Engineer: What surface of the target does the binder cover?

Analyst: Neighbouring helices, strands and loops of an ArnR1-like winged helix-turn-helix protein from Caldisphaera. Every structure and binding effect here is computed, not measured.

Engineer: The target sequence is: MVILVEQKKNRSRVKIYLDILETIEKEDKARLTRIMYNANIPYDRLLKYIDELKQKEIINEINDGDNRYYILTNKGKEFVKELKKIDSFLRGFGLSL

The starting antibody Fv is: VH: QVQLVQSGAEVKKPGSSVKVSCKASGYTSDDYMMHWVRQAPGQGLEWMGWIIFEYGNIQYNEKFKGRVTITADKSTSTAYMELSSLRSEDTAVYYCAREGDLRSYWGQGTTVTVSS VL: DIQMTQSPSSLSASVGDRVTITCKASQNIGNYLAWYQQKPGKAPKSLISSGSYLASGVPSRFSGSGSGTDFTLTISSLQPEDFATYFCQQFYHDPLTFGQGTKVEIK

Folding the sequences together gives this model.
């Protein structure tokens, strides 16, 4: 007997990026554990997305001697601004990212 | 300043369980990871798992899954690690460690000896 | 699992020596690597995080370099209090894993 388990549809990569970046935007600077919780992303996957966003220069890592934080770059702020416009536009047609 | 104080040394028989406590004091945010790491005599360090007090997220090293239980009590700022079905190779010093990437805070260690 | 391999396993050195310890990851871990110092009977102490960031209160003679798979801890001028065992640790991917350690002994 073959049991088919219907897998819940995952967020698009762009939507995941937006969720991460909006968390950082709200917090001004954000620790990894807060991003993990607010964007609802498992630890291992989150580190991979963080690396991608760092390599694209959308976020920077800062250290204050005790903690590591992530902040939006100027490029990152513009990226979020444009994604929000696209998301809003799509929702006008009953679509989403 | 953050301080992690662990429960005292334990001598256990094979097949029994041990529960180690780790009380955090000082300035603490409950959204840091608390890790459990062990070190067998003359051996390296081995990660067992982590918990986040504030959110209750837990991750176990698959090696220990089924034998290790990590819990936390936010009201007392205390984390617990319980290891069941003890064997002689579980003889080790068990550490709790709070993540803060540039300055990890470690408990003093709890020696657990498993002997017949 | 990501294996962390340290070299050498042990070394003997004199006060004032430059000491270099290497750590190799079995896959790319970006800069998600930490270095710890451990003295007998004591818990590990953080030295370096994110491959190169010196932890608060750690002397500037300690430095870390590298990214990807190859990392180095350097002690520019060894002091008597630096005789200890040093561990690298990746925190990129579960399970978190440590190198086997490098014991630095007095010659």

Numbering runs sequentially along each chain, and residues without a VH or VL label are the target's. What does VH p.Ser29Asn/p.Tyr32Lys/p.Tyr55Leu/p.Arg103Leu do?

Analyst: VH Ser29 hydrogen-bonds to Arg31, VH Tyr32 contacts Arg31 and Asn67, VH Tyr55 rests on Tyr37, and VH Arg103 salt-bridges Asp66. Replacing them brings a large predicted loss, with no reliable pose to assign blame. The start remains the incumbent, our best so far.

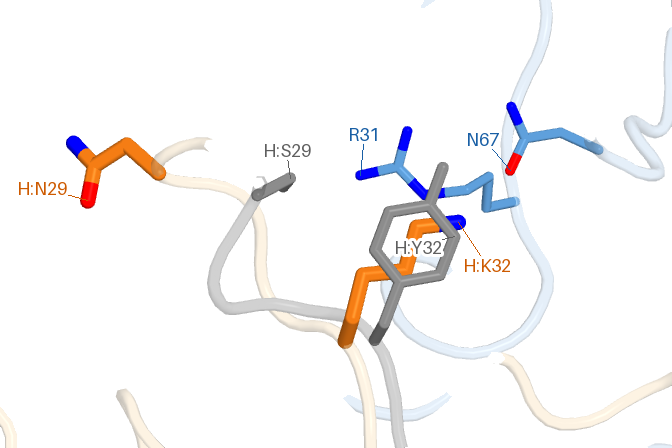
VH p.Tyr32Lys/p.Ser29Asn overlaid on the earlier pose near Arg31 and Asn67, with old side chains gray, new ones orange and target residues blue. The close-ups each come from a single predicted structure, whose polar contacts are dashed; the text counts only contacts that most of the models share.

Engineer: And VH p.Asp31Asn with VL p.Tyr53Asn?

Analyst: VH Asp31, in CDR-H1, salt-bridges Arg31 and Arg34, while VL Tyr53 lies against Asn63. The predicted loss is large and the pose uncertain. Removing an acid beside two arginines may contribute.

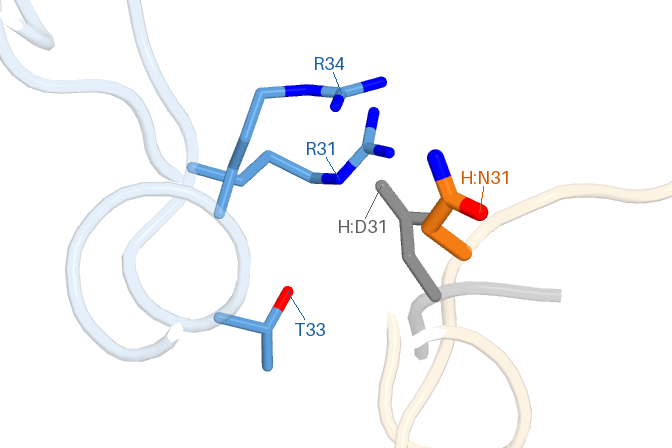
VH p.Asp31Asn overlaid on the earlier pose near Arg31, Thr33 and Arg34.

Engineer: What about VH p.Asn57Met alone?

Analyst: This CDR-H2 asparagine only grazes Met36 and Tyr37. The mutation gives a predicted gain and is kept. Methionine packs against both, probably because a longer, nonpolar side chain suits this greasy helical patch.

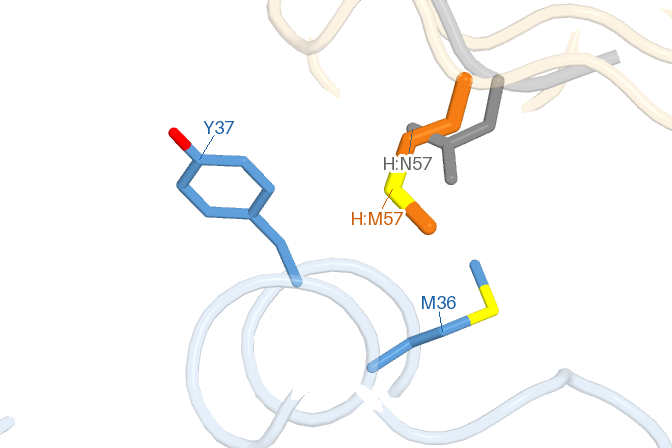
VH p.Asn57Met beside Met36 and Tyr37.

Engineer: How does VH p.Asp31Glu/p.Tyr32Met/p.Leu102Met/p.Arg103Leu fare?

Analyst: The CDR-H1 pair engages Arg31, Thr33, Arg34 and Asn67; the CDR-H3 pair covers Asn63, Asp66 and Asn67. A large predicted loss follows, without a dependable pose. Keeping the charge at VH 31 is not enough in this combination.

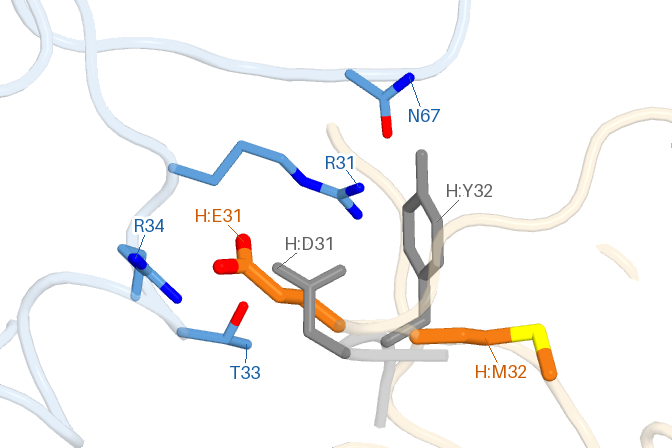
VH p.Asp31Glu/p.Tyr32Met with Arg31, Thr33, Arg34 and Asn67.

Engineer: Take VH p.Tyr55Ile/p.Gln59Glu/p.Arg103Thr with VL p.Tyr32Trp.

Analyst: VH Tyr55 touches Arg34 and Tyr37, VH Arg103 touches Asp66, and VL Tyr32 lies on Leu47 and Asp51. VH Gln59 has no lasting contact. This is a large predicted loss, and the placement is too uncertain to explain it.

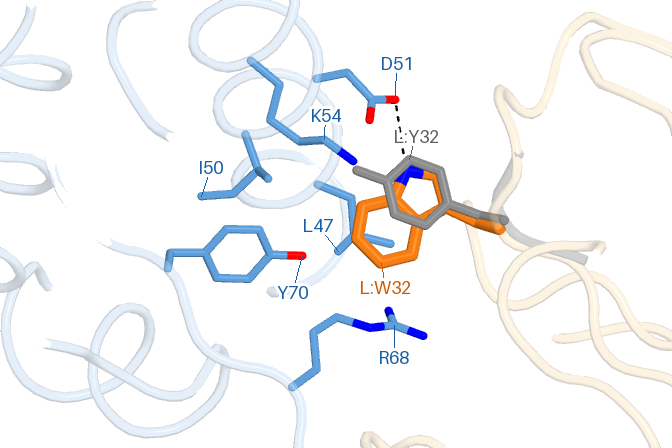
VL p.Tyr32Trp with Leu47, Asp51 and nearby target residues.

Engineer: What comes of VH p.Met33Phe with VL p.Tyr92Arg?

Analyst: VH Met33 sits against Thr33, Met36 and Tyr43, and VL Tyr92, in CDR-L3, against Lys48. The pair yields a predicted gain and joins the incumbent. Phenylalanine keeps the same partners, perhaps filling the space better. Arginine salt-bridges Asp51, packs against Leu47 and hydrogen-bonds to the Asp44 backbone, a plausible match for this acidic helix. Either could be responsible.

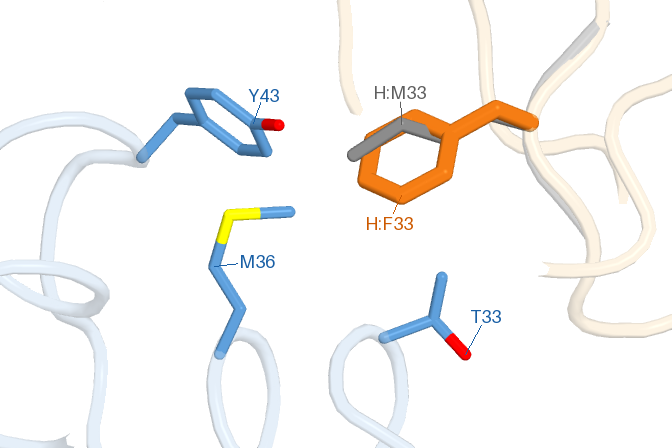
VH p.Met33Phe among Thr33, Met36 and Tyr43.

Engineer: And VH p.Asp31Ser/p.Phe33Met?

Analyst: VH Asp31 now holds Thr33 through a backbone hydrogen bond, and VH Phe33 contacts Thr33, Met36 and Tyr43. The result is a predicted loss. Serine adds hydrogen bonds, but methionine misses Met36, and VH Tyr55 leaves Thr33 and Arg34. Poorer packing or the missing charge could explain it.

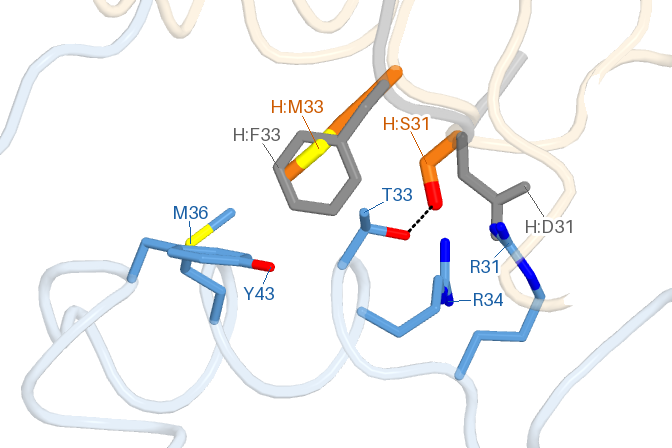
VH p.Phe33Met/p.Asp31Ser near Arg31, Thr33, Met36 and Tyr43.

Engineer: Suppose we combine VH p.Gly56Arg/p.Leu102Met with VL p.Ser56Gly/p.Arg92Leu.

Analyst: VH Gly56 brushes Met1, VH Leu102 covers Asn63, Asp66 and Asn67, VL Ser56 hydrogen-bonds to Asp66, and VL Arg92 holds Asp44, Leu47 and Asp51. Together they incur a large predicted loss. Methionine retains the leucine's contacts, but neither position 56 engages the target, and VL Leu92 keeps only Leu47. The vanished polar bonds are plausible causes.

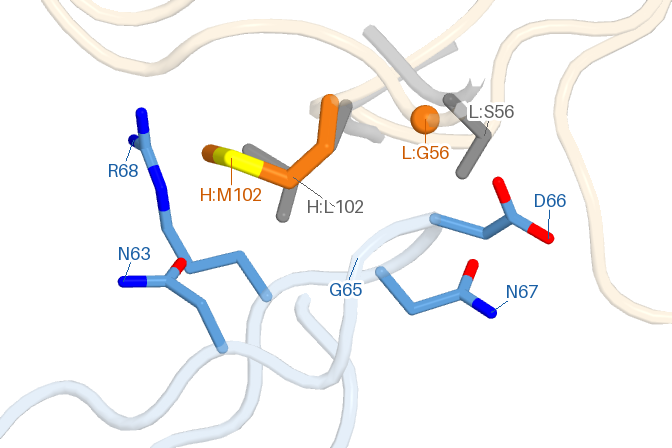
VH p.Leu102Met and VL p.Ser56Gly with Asn63, Gly65, Asp66 and Asn67.

Engineer: What about VH p.Leu102Tyr with VL p.Arg92Leu?

Analyst: Besides its packing, VH Leu102 bonds backbone to backbone with Asp66; VL Arg92 pairs with Asp51. Again the predicted loss is large. The pose shifts, and tyrosine hydrogen-bonds to Glu61 and Arg68 while releasing Asp66. The salt bridge goes too, so the new bonds may not repay those surrendered.

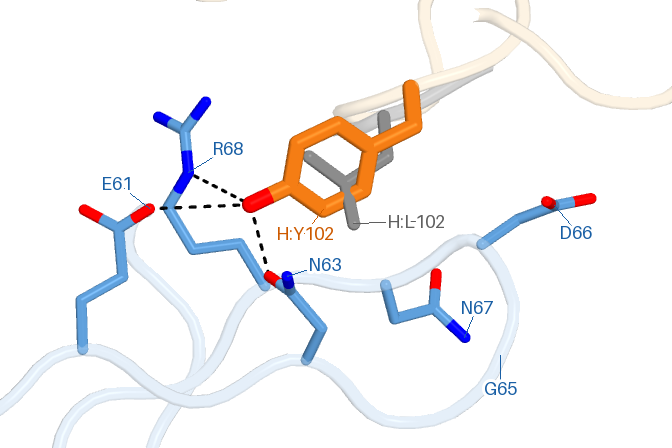
VH p.Leu102Tyr with Glu61, Asn63, Asp66 and Arg68.

Engineer: How about VH p.Asp31His/p.Tyr55Ile?

Analyst: Both original residues touch Thr33, and VH Tyr55 also spans Arg34 and Tyr37. They give way at a large predicted loss. No trustworthy pose emerges, so the cause stays open.

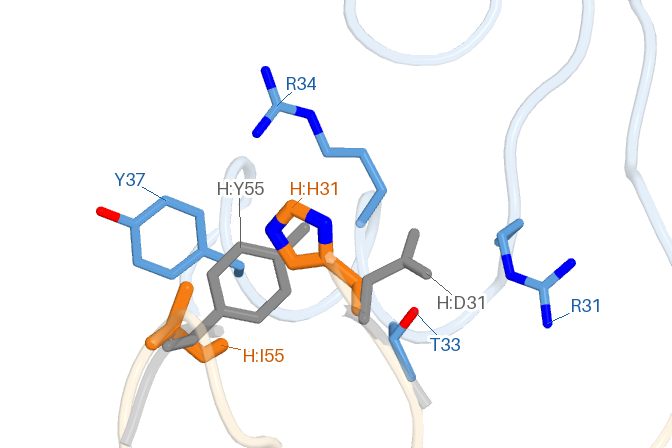
VH p.Tyr55Ile/p.Asp31His overlaid on the earlier pose near Arg31, Thr33, Arg34 and Tyr37.

Engineer: And VH p.Gly56Asp/p.Leu102Val?

Analyst: VH Gly56 hardly reaches Met1, while VH Leu102 lies along Asn63, Asp66 and Asn67. Predicted binding is essentially unchanged, so the incumbent stays. Aspartate finds no partner. Valine packs on Gly65 and Asp66 and preserves the backbone bond, which may matter more than side-chain reach.

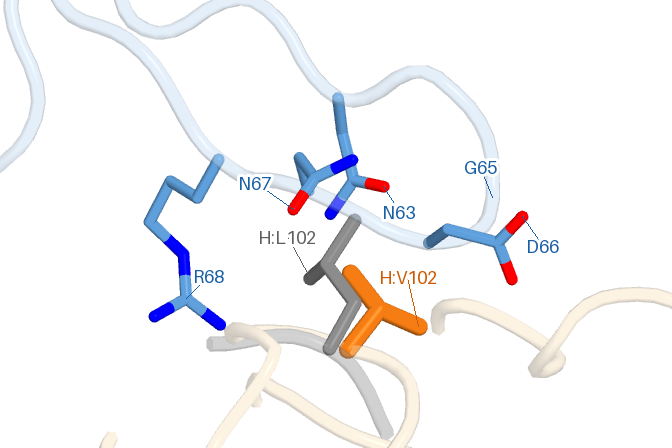
VH p.Leu102Val with Asn63, Gly65, Asp66 and Asn67.

Engineer: What happens with VH p.Asp101Gly/p.Leu102Phe and VL p.Asn31Lys/p.Asp94Thr?

Analyst: VH Asp101 salt-bridges Arg31 and leans on Arg68, beside VH Leu102 on the Asp66 loop. VL Asn31 has no stable partner, and VL Asp94 bonds to Asp44 through its backbone despite their like charges. This set earns a predicted gain and becomes the incumbent.

VH Gly100 and VH Gly101 both form backbone hydrogen bonds to Arg68, perhaps because glycine lets the loop approach. Phenylalanine extends the packing to Gly65 and Arg68, retaining the Asp66 bond. Threonine presumably relieves repulsion, adding a hydrogen bond to Asp44 and packing against Tyr43. Lysine makes no steady contact. Credit cannot be divided among the four.

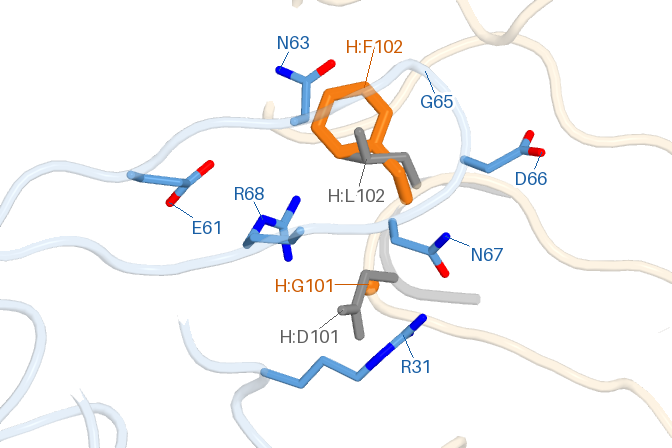
VH p.Leu102Phe/p.Asp101Gly with Arg31, Asn63, Asp66 and Arg68.

Engineer: Does VL p.Ser49Thr/p.Tyr53Phe make a difference?

Analyst: VL Ser49, in the framework, hydrogen-bonds to Arg68, and VL Tyr53 skims Asn63. There is no appreciable predicted change, and neither is kept. Threonine's hydroxyl preserves the bond, and phenylalanine gives up only a marginal contact.

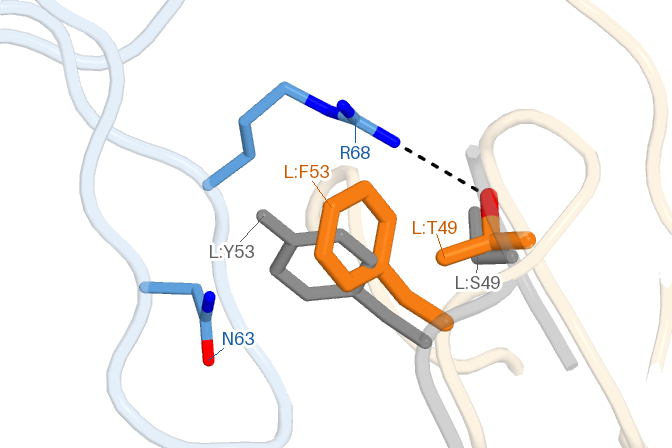
VL p.Ser49Thr/p.Tyr53Phe near Asn63 and Arg68.

Engineer: What about VH p.Tyr55Thr by itself?

Analyst: The tyrosine spreads over Thr33, Arg34 and Tyr37. Predicted binding holds level, leaving the incumbent in place. Threonine touches only Tyr37, while backbone bonds appear from VH Asp31 to Thr33 and VH Gly100 to Arg31. They may compensate; the ring seems dispensable here.

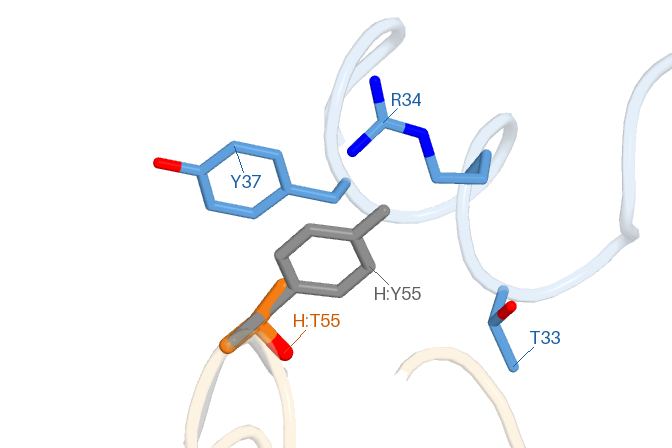
VH p.Tyr55Thr beside Thr33, Arg34 and Tyr37.

Engineer: And VH p.Gln59Arg with VL p.Phe91Tyr?

Analyst: VH Gln59 just reaches Tyr43; VL Phe91 bonds to Tyr43 through its backbone and packs against Arg68. The prediction is a draw, so neither carries forward. Arginine finds no partner, and tyrosine keeps just the backbone bond. VL Arg92 also loses its Asp51 salt bridge, suggesting that bridge alone is not decisive.

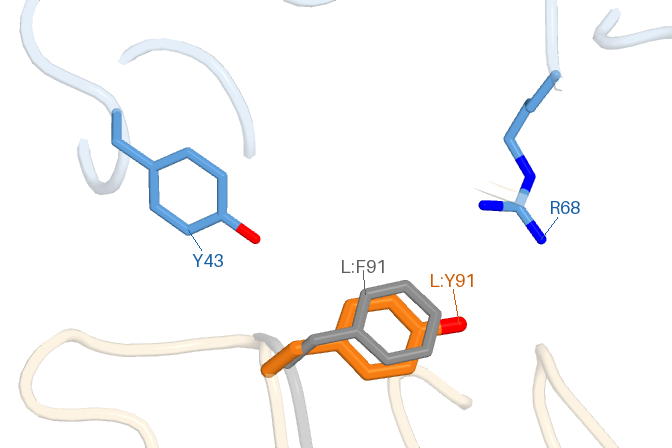
VL p.Phe91Tyr with Tyr43 and Arg68.

Engineer: Consider VH p.Trp50Pro/p.Arg103Ser/p.Tyr105His with VL p.Ser50Ala.

Analyst: VH Trp50 rests on Tyr43, VH Arg103 and VH Tyr105 hydrogen-bond to Asp66, and VL Ser50 to Arg68. A predicted loss results. Serine still bonds to Asp66, but histidine scarcely reaches it, and proline and alanine lose contact. Several small deficits may add up.

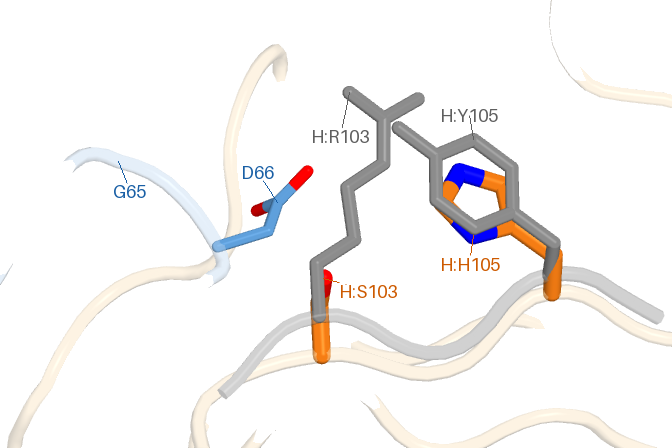
VH p.Arg103Ser/p.Tyr105His near Gly65 and Asp66.

Engineer: What of VH p.Gly100Gln with VL p.Arg92Tyr?

Analyst: VH Gly100 pairs with the Arg68 backbone, and VL Arg92 engages Asp44, Leu47 and Asp51. Changing both means a predicted loss. Each replacement only grazes the target, and new Asp44 contacts from VL His93 and VL Thr94 apparently cannot make up the difference.

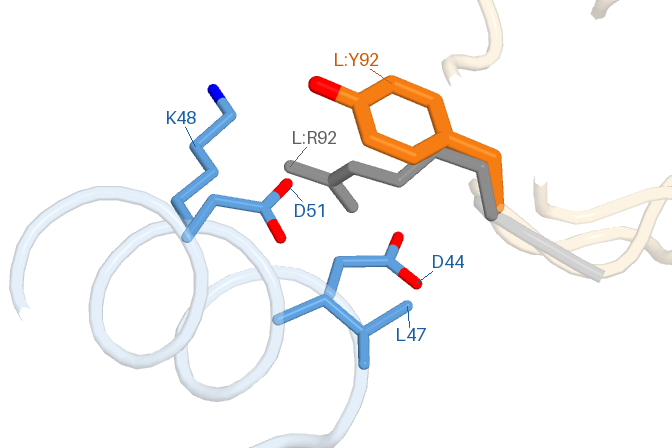
VL p.Arg92Tyr with Asp44, Leu47, Lys48 and Asp51.

Engineer: And VH p.Gly101Lys?

Analyst: The glycine's backbone hydrogen-bonds to Arg68. Lysine produces a predicted loss. It salt-bridges Glu61 and bonds to the Asp66 backbone, but puts positive charge beside Arg68, and VH Gly100 and VH Phe102 lose their backbone bonds. Repulsion and a rearranged loop probably outweigh the new bridge.

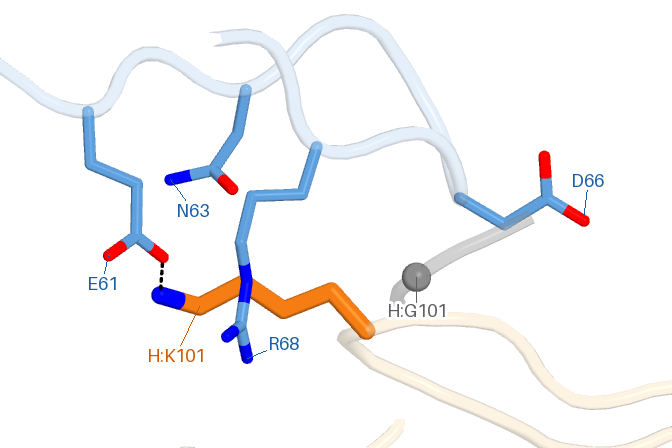
VH p.Gly101Lys with Glu61, Asn63, Asp66 and Arg68.

Engineer: Which design is best overall?

Analyst: The one carrying VH p.Met33Phe/p.Asn57Met/p.Asp101Gly/p.Leu102Phe and VL p.Asn31Lys/p.Tyr92Arg/p.Asp94Thr, a large predicted gain over the start with a confidently modelled interface: VH: QVQLVQSGAEVKKPGSSVKVSCKASGYTSDDYFMHWVRQAPGQGLEWMGWIIFEYGMIQYNEKFKGRVTITADKSTSTAYMELSSLRSEDTAVYYCAREGGFRSYWGQGTTVTVSS VL: DIQMTQSPSSLSASVGDRVTITCKASQNIGKYLAWYQQKPGKAPKSLISSGSYLASGVPSRFSGSGSGTDFTLTISSLQPEDFATYFCQQFRHTPLTFGQGTKVEIK

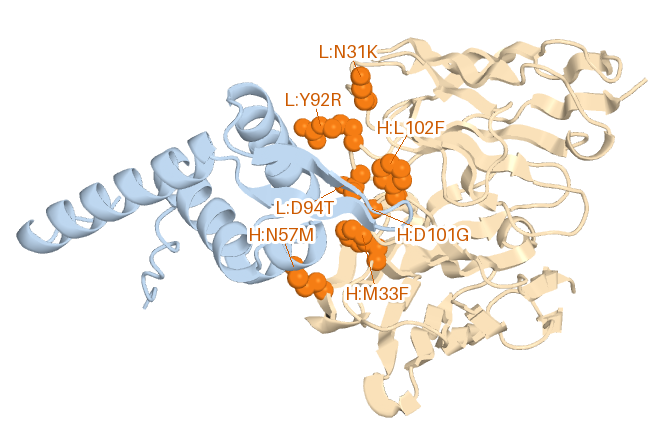
The final complex, target pale blue and binder pale orange, with side chains that differ from the start as orange spheres.

Engineer: So what does this target want from a binder?

Analyst: The predictions favor nonpolar packing over Thr33, Met36, Tyr37 and Tyr43, from VH Phe33, VH Trp50 and especially VH Met57, whose benefit appears in isolation. Along Asp66 to Arg68, they favor backbone hydrogen bonds, with glycines at VH 100 and 101, a hydrophobic residue at VH 102, and hydroxyls at VL 49 and 50. Facing Asp44 and Asp51, they favor a neutral polar residue at VL 94 and arginine at VL 92.

They argue against lysine at VH 101 and against trading backbone bonds for side-chain contacts. Every trial replacing VH Asp31, VH Arg103 or VL Arg92 gives a predicted loss, though always alongside other mutations, so keeping those three is prudent rather than proven.